Scientist: A lysine in a loop of the target, a gammaproteobacterial gamma-glutamylcyclotransferase, meets a loop and two helices of our 85-residue minibinder.

The target sequence is: MTAHYYFAYGSNMNRERVRQRGMGFERLEPGTLANYRLIFNKRSVKHPGAASANVMEDSGSVTEGILYKLSHPSEIEALDPYEGYPICYNRMVMSIATREVMVDAWVYVANEPYVETGLKPAGWYLNHLLEGEPFLSKAYLSELRKTECLDQFEIEPATTAKEPL

The starting binder is: MTEEEKRIKKLFKEKVYSMIMSDPESDDSDQLPKLKKILEENGYEVTPAQVYKILELAAAWVNGDDNAFKELLHFMLTGGVKYVQ

This is the structural model for those sequences.
Amino acid sequence: MTAHYYFAYGSNMNRERVRQRGMGFERLEPGTLANYRLIFNKRSVKHPGAASANVMEDSGSVTEGILYKLSHPSEIEALDPYEGYPICYNRMVMSIATREVMVDAWVYVANEPYVETGLKPAGWYLNHLLEGEPFLSKAYLSELRKTECLDQFEIEPATTAKEPL
Amino acid sequence: MTEEEKRIKKLFKEKVYSMIMSDPESDDSDQLPKLKKILEENGYEVTPAQVYKILELAAAWVNGDDNAFKELLHFMLTGGVKYVQ
Repeated sequence: MTAHYYFAYGSNMNRERVRQRGMGFERLEPGTLANYRLIFNKRSVKHPGAASANVMEDSGSVTEGILYKLSHPSEIEALDPYEGYPICYNRMVMSIATREVMVDAWVYVANEPYVETGLKPAGWYLNHLLEGEPFLSKAYLSELRKTECLDQFEIEPATTAKEPL
Repeated sequence: MTEEEKRIKKLFKEKVYSMIMSDPESDDSDQLPKLKKILEENGYEVTPAQVYKILELAAAWVNGDDNAFKELLHFMLTGGVKYVQ
């Protein structure tokens, strides 16, 4: 299955992050994914207790994000290494609403073995999502800002400035 | 200790530990490609599943789990990771 769009709901709402990751795109616009909610439940291995973003089915909910029109359908492959595809996240084609039409877009969804309850994003991770502000409704952005995050001090390694044996 | 074990310990102590420690505002998505590059530059062929497992064990080790390093060493030796150099 192929698609000419990528829907970002997580840290790839930071456009500079996507540019540095090398995915080619022609334009951006707001998009929404109906009947899914944003949830921070994909387990981080680097930061115990931390999560990255995921979407889960939730009837009546809406996930907002950025719809990237890919320069070529294969440009999605540039993100695969960063997503740990196909192990950590899989990607599938979903219908995303724009202001005018529905489009088919790639969406990364965390695989079940890597989903865990009771996690929170780091504040700096949430800031990547907040960089999507020009594409998000004020109501969505307001709720996103209320996200409970880990304290930045708590996400450092257990030892300070020391190498393990 | 075998020469293979010494090589692996040196690689992780000198390069992988530094990678994990060098950017506290990076997540797994930032580190997976970097780890893959380090492993490949040092003679290992790795699959995405192997890179993720290695990162998981290495991060646990850096966070103070000494048993994770024993598991990591075992995985590097017997887990299908190929040394081509």

Colleague: That is target Lys46. Nearby, the binder's acidic stretch faces target Arg17, Arg21 and Lys42. All structures and binding changes here are computed predictions, not observations. Each trial changes the best binder so far, the template, and is compared with it.

Scientist: The first trial is Asp23Glu/Pro24Tyr, in the binder's loop. Asp23's backbone hydrogen-bonds to target Lys46, and Pro24 grazes target Lys46, His47 and Trp124. True or false: the variant is predicted to bind less tightly than the template.

Colleague: True, far less tightly. Glu23 keeps the backbone bond, and Tyr24 hydrogen-bonds to the backbone of target Phe153 and Glu154. The contacts don't explain the drop, though losing proline may loosen the loop.

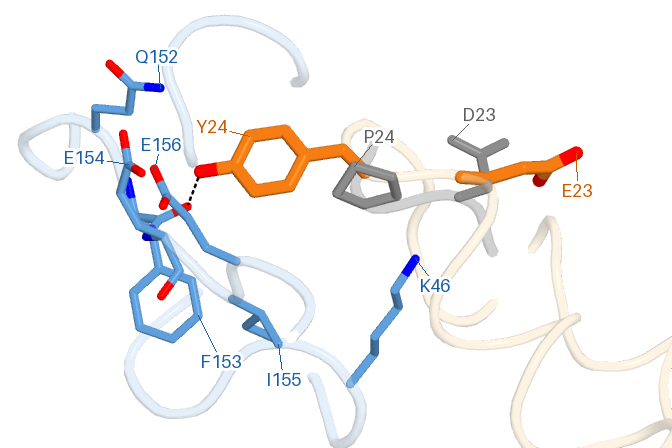
Asp23Glu/Pro24Tyr near target Lys46, Phe153 and Glu154, with old side chains gray, new ones orange and target residues blue. These views use one predicted model apiece and draw its polar contacts as dashes; the text follows the consensus of the predictions, so the two can differ.

Scientist: In helix 3, binder Asn63 hydrogen-bonds to the backbone of target Lys46 and rests against Pro48. Is Asn63Phe an improvement or a regression?

Colleague: A predicted regression. Phe63 reaches target Ile155 instead, which probably doesn't repay the loss of a hydrogen bond that its ring cannot make.

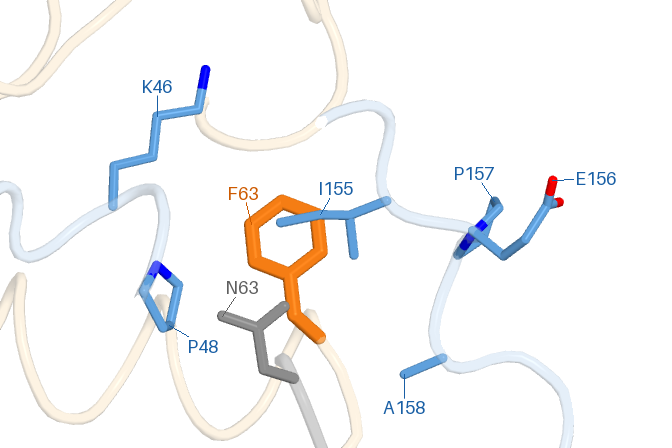
Asn63Phe with target Lys46, Pro48 and Ile155.

Scientist: Help me understand how Asp28Ser/Ala49Val/Tyr52Phe affects recognition. Asp28, in helix 2, forms a salt bridge with target Lys42 and hydrogen-bonds to Ser44 and the backbone of Val45 and Lys46. In helix 3, Ala49 touches target Ile87, and Tyr52 touches target Val45, Cys88 and Tyr114.

Colleague: Predicted recognition suffers badly. Val49 and Phe52 keep those contacts, but Ser28 only brushes the target loop. I suspect the lost aspartate network, although this trial doesn't isolate it.

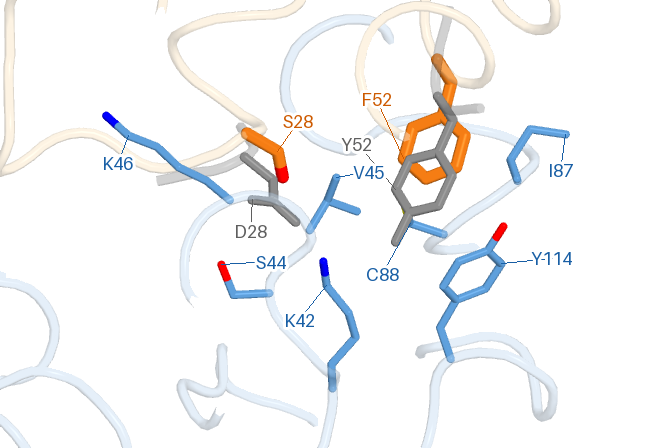
Asp28Ser and Tyr52Phe with target Lys42, Ser44, Val45, Lys46 and Tyr114.

Scientist: What happens with Glu56Thr/Ala59Glu, in helix 3? Glu56 pairs with target Arg43 and leans on Val45, while Ala59 hardly reaches target Val45 and Lys46.

Colleague: Binding is expected to go down. Thr56 loses the salt bridge. Glu59 presses against target Val45 and Lys46, while binder Asp23 and Ser26 lose their hydrogen bonds to that lysine, so the longer side chain may disturb the binder's loop.

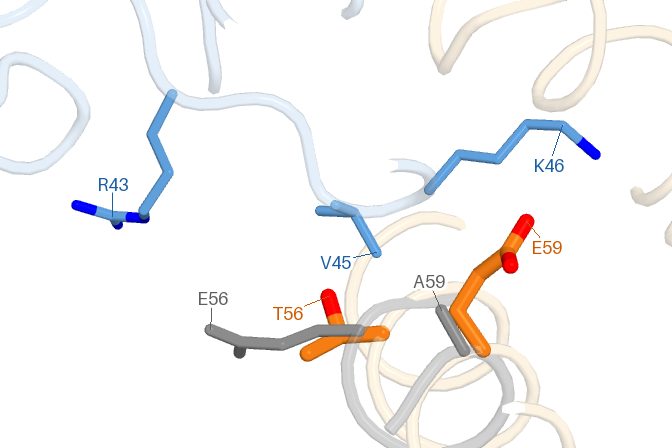
Glu56Thr/Ala59Glu with target Arg43, Val45 and Lys46.

Scientist: Does Tyr17Ile/Asn63Glu give better affinity? Tyr17, in helix 1, skims target Lys162, and Asn63 has its bond to the target's Lys46 backbone.

Colleague: No, poorer predicted affinity. Ile17 has no lasting contact, and Glu63 only grazes target Pro48. Like phenylalanine, charged glutamate lacks asparagine's side-chain hydrogen-bond donor, which may explain both results.

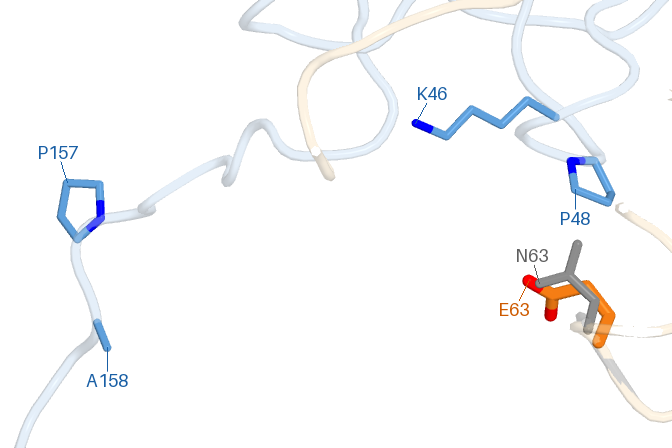
Asn63Glu with target Lys46 and Pro48.

Scientist: Is it true that Lys13Arg/Pro24Tyr/Pro33Ser would leave binding unaffected? Lys13, in helix 1, brushes target Glu163, Pro24 has only its light contacts, and Pro33, in helix 2, sits against target Pro81 and Tyr82.

Colleague: No, modelled binding drops sharply. Arg13 has no steady partner, Tyr24's backbone bonds to target His47, and Ser33 retains only target Tyr82. Both trials containing Pro24Tyr fare badly, which casts suspicion on it without proving it responsible.

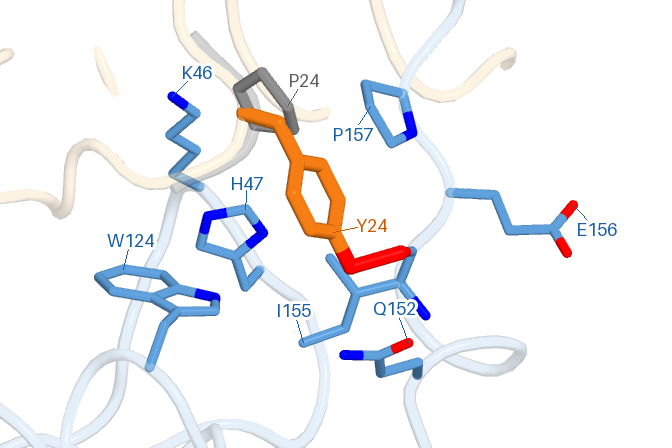
Pro24Tyr with target Lys46, His47 and Trp124.

Scientist: Binder Asp30, in helix 2, forms salt bridges with target Arg17 and Arg21. True or false: Asp30Arg binds less tightly than the template.

Colleague: True, and the predicted loss is large. Arg30 scarcely meets those arginines, and binder Asp27 loses contact with target Tyr125. Reversing the charge probably turns attraction into repulsion.

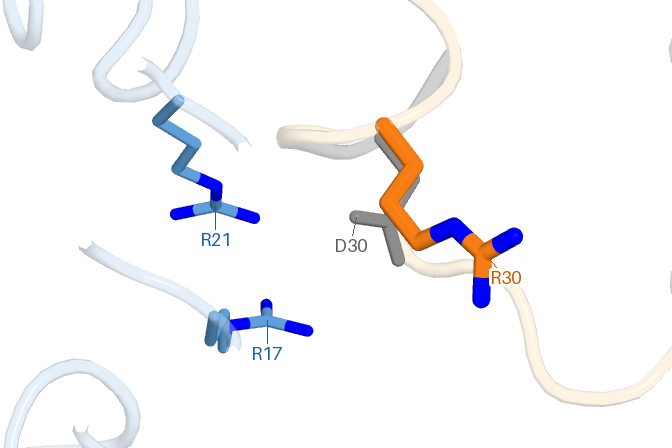
Asp30Arg with target Arg17 and Arg21.

Scientist: Is Ser26Glu/Tyr52Gln an improvement or a regression? In the loop, Ser26 bonds through its backbone to target Lys46 and His47, and through its hydroxyl to Lys46. Tyr52 lies against target Val45, Cys88 and Tyr114.

Colleague: A predicted improvement, so this becomes the template. Glu26 keeps the backbone bonds, and Gln52 trades target Val45 for Ile87. Binder Lys9, Tyr17 and Pro24 gain contacts with target Leu165, Ala158 and His47 respectively, while binder Glu56 loses its bridge to target Arg43. The gain may come from the interface resettling, and neither change can take sole credit.

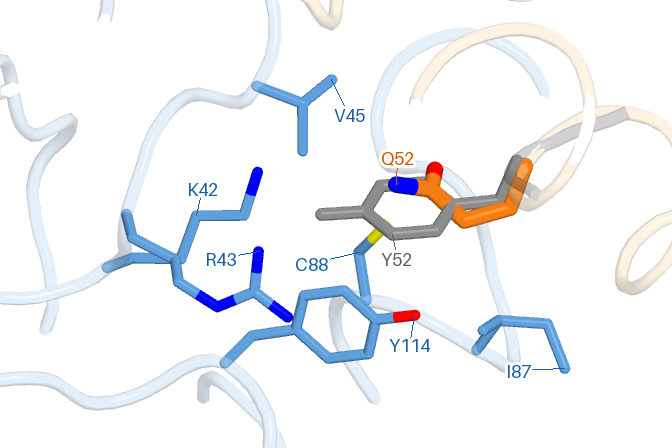
Tyr52Gln with target Val45, Ile87, Cys88 and Tyr114.

Scientist: I wonder what Pro33Val does to recognition, given that the proline rests on target Pro81 and Tyr82.

Colleague: Computed recognition improves, and Val33 joins the template. It touches the same residues, while binder Tyr17 loses contacts with target Pro157 and Ala158, so the contacts offer no clear explanation. Valine may preserve the nonpolar fit while supplying the backbone NH that proline denies a helix.

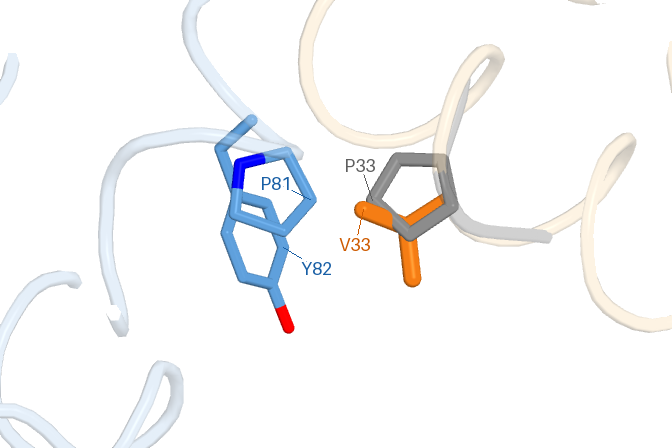
Pro33Val with target Pro81 and Tyr82.

Scientist: What happens with Met21Glu/Ser29Asp/Asp30Glu? Met21, in helix 1, grazes target Ala158. Ser29, in helix 2, hydrogen-bonds to target Arg17 and Arg21 and touches Tyr82, and Asp30 now pairs with target Arg21.

Colleague: Binding likely goes down, by the prediction. Glu21 finds no stable contact, Asp29 bridges to the target arginines, and Glu30 keeps target Arg21 and adds Tyr82. But Asp29 also lies close to target Glu83, and that repulsion may outweigh the new salt bridges.

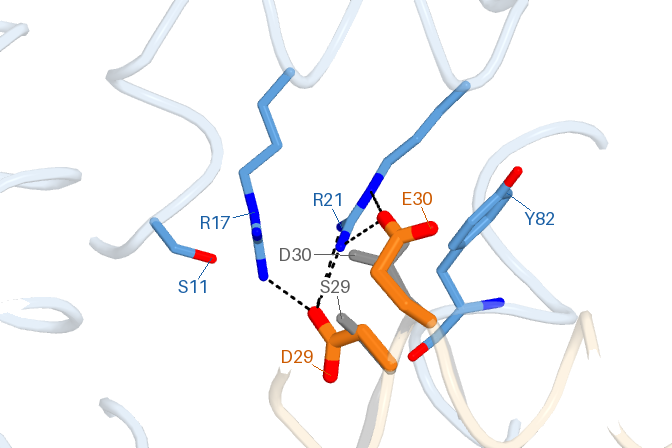
Ser29Asp and Asp30Glu with target Arg17, Arg21 and Tyr82.

Scientist: Does Ser18Asn/Glu26Ser/Leu32Arg give better affinity than the template has? Ser18, in helix 1, has no steady contact, Glu26's backbone bonds to target Lys46 and His47, and Leu32, in helix 2, skims target Pro81, Tyr82 and Gly84.

Colleague: Yes, better predicted affinity, and all three changes carry forward. Asn18 still has no partner, and the restored Ser26 keeps the backbone bond to target Lys46. Arg32 hydrogen-bonds to the backbone of target Tyr82 and lies against Gly84, despite the like charge of target Lys42 nearby. Binder Lys10 and Lys13 also gain contacts with the target's tail. Arginine's reach plausibly helps, but it isn't tested alone.

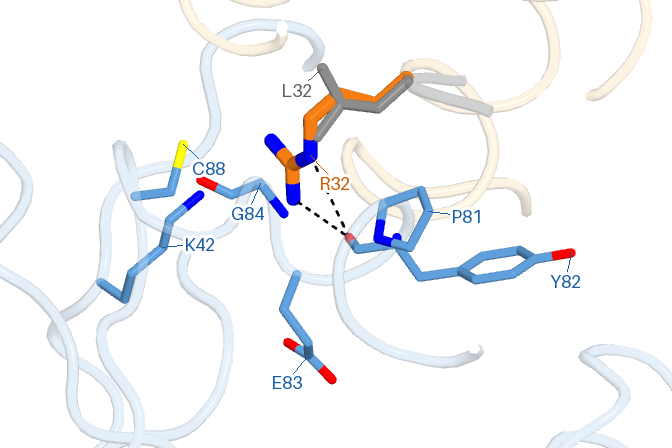
Leu32Arg with target Lys42, Tyr82 and Gly84.

Scientist: Binder Gln31, in helix 2, lies against target Lys46. Would Gln31His leave binding unaffected?

Colleague: No, predicted binding falls steeply. The binder shifts position, His31 meets target Ile87 instead, and binder Lys10 and Lys13 let go of the tail. The rigid ring may not fit where flexible glutamine does.

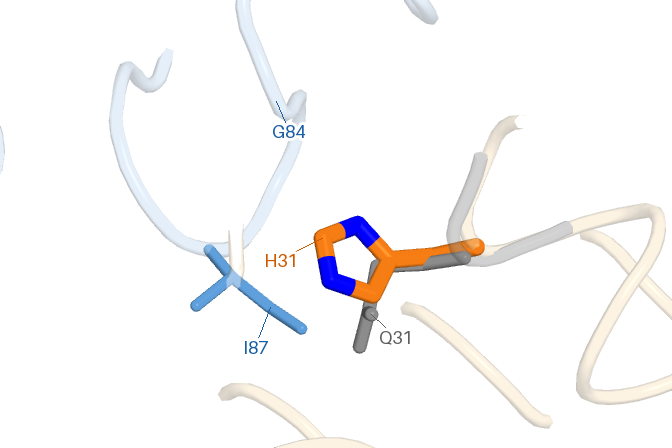
Gln31His with target Gly84 and Ile87, with the old binder laid onto the new pose.

Scientist: Take Lys10Met/Asp28Glu/Leu55Ala. Lys10, in helix 1, touches target Leu165, Asp28 holds its network around target Lys42 and Ser44, and Leu55, in helix 3, touches target Val45. True or false: this variant binds less tightly.

Colleague: True, far less in the prediction. No reliable bound arrangement emerges, so its contacts can't be read. Glutamate may be too long for aspartate's niche, though the other changes could contribute.

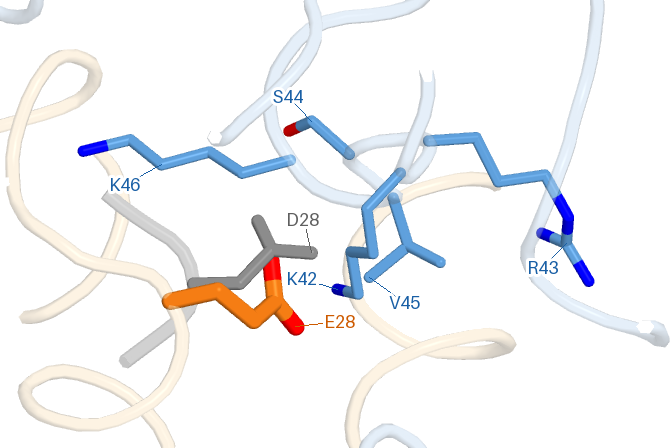
Asp28Glu with target Lys42, Ser44, Val45 and Lys46, with the variant laid onto the template's pose.

Scientist: Is Ser29Asn/Gln31Asp/Ala59Ile an improvement or a regression? Ser29 bonds to target Arg17 and Arg21, Gln31 touches target Lys46, and Ala59 now touches target Val45.

Colleague: A large predicted regression. Asp31 gains a salt bridge to target Lys46, and Ile59 contacts target Val45 and Lys46. However, Asn29 loses the arginines, and binder Ser26, Gln52 and Leu55 lose contacts with target Lys46, Tyr114 and Val45 respectively. Lost hydrogen bonds and crowding may both matter.

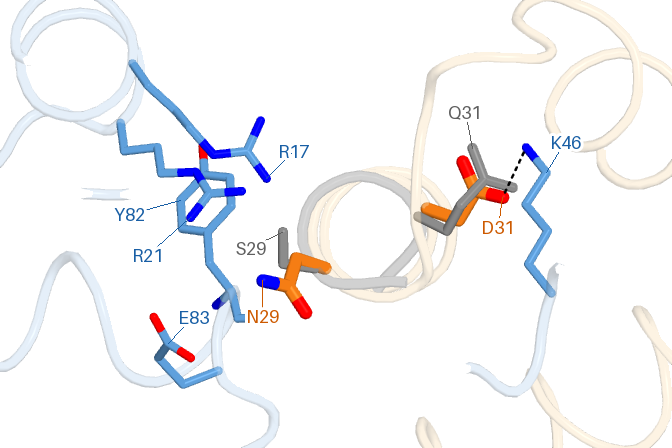
Ser29Asn and Gln31Asp with target Arg17, Arg21, Lys46 and Tyr82.

Scientist: How does Met21Phe/Asp28Ser/Glu56Tyr affect recognition? Met21 now touches target Ile155, Asp28 grips the target's Lys42 loop, and Glu56 touches target Val45 and hydrogen-bonds to Tyr114.

Colleague: Modelled recognition suffers greatly, and the binder cannot be placed with confidence. Every trial replacing Asp28 fares badly, which points to that residue, although it is never changed alone.

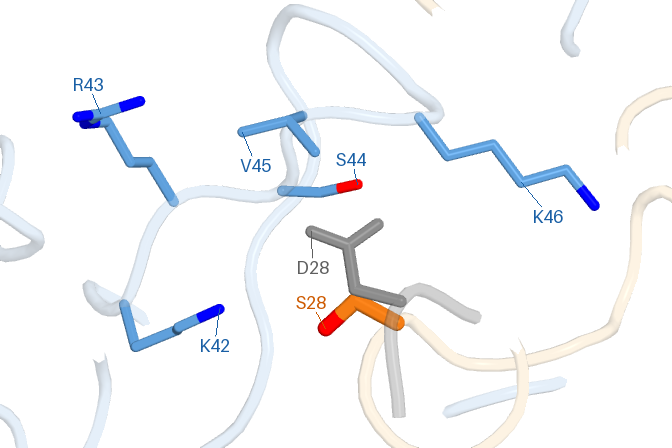
Asp28Ser with target Lys42, Ser44, Val45 and Lys46, with the variant laid onto the template's pose.

Scientist: Binder Glu14, in helix 1, rests against target Leu165. What happens with Glu14Lys?

Colleague: Binding is expected to stay about the same, and the template keeps Glu14. Lys14 makes no lasting contact, suggesting that this touch on the target's tail contributes little.

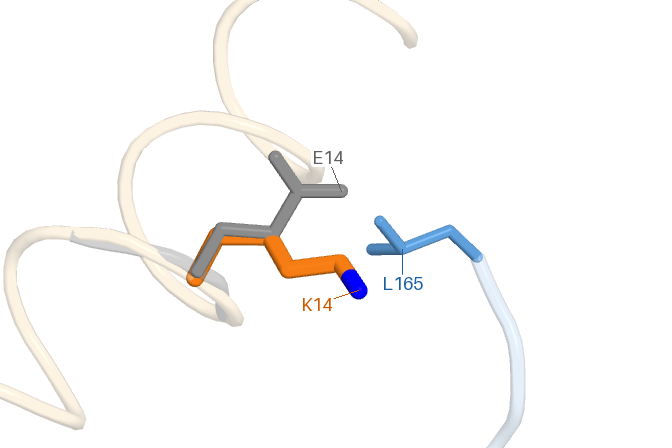
Glu14Lys with target Leu165.

Scientist: Which design comes out best overall?

Colleague: The one carrying Ser18Asn/Leu32Arg/Pro33Val/Tyr52Gln, predicted to bind far better than the start: MTEEEKRIKKLFKEKVYNMIMSDPESDDSDQRVKLKKILEENGYEVTPAQVQKILELAAAWVNGDDNAFKELLHFMLTGGVKYVQ

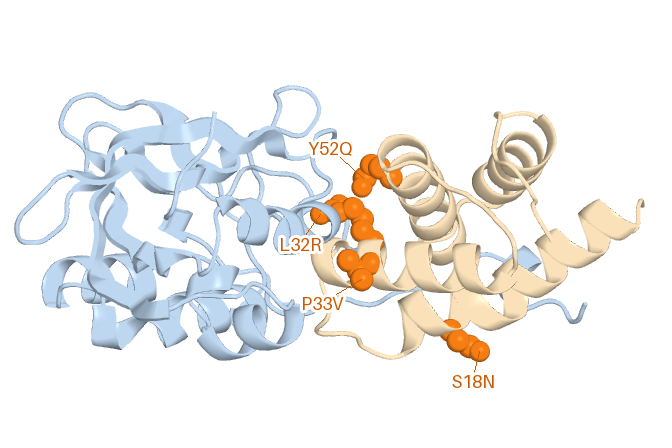
The final complex, with the target pale blue, the binder pale orange and side chains that differ from the start as orange spheres.

Scientist: So what does this target want from a binder?

Colleague: The predictions favor a closely fitted polar core in helix 2: Asp28 for the target loop from Lys42 to Lys46, small neutral Ser29 and acidic Asp30 for target Arg17 and Arg21, and Gln31 against target Lys46. Beside it, they favor nonpolar Val33 on target Pro81 and Tyr82, and hydrogen-bonding Asn63 at the target's Lys46 backbone. Binder Arg32 and Gln52 are favored too, though only tested alongside other changes.

They disfavor a positive charge at binder position 30, histidine at 31 and phenylalanine at 63. Less directly, the combined changes argue against replacing binder Asp28, putting tyrosine at 24 or enlarging Ala59. An added salt bridge is no guarantee of better predicted binding when it comes with a nearby like charge or lost hydrogen bonds.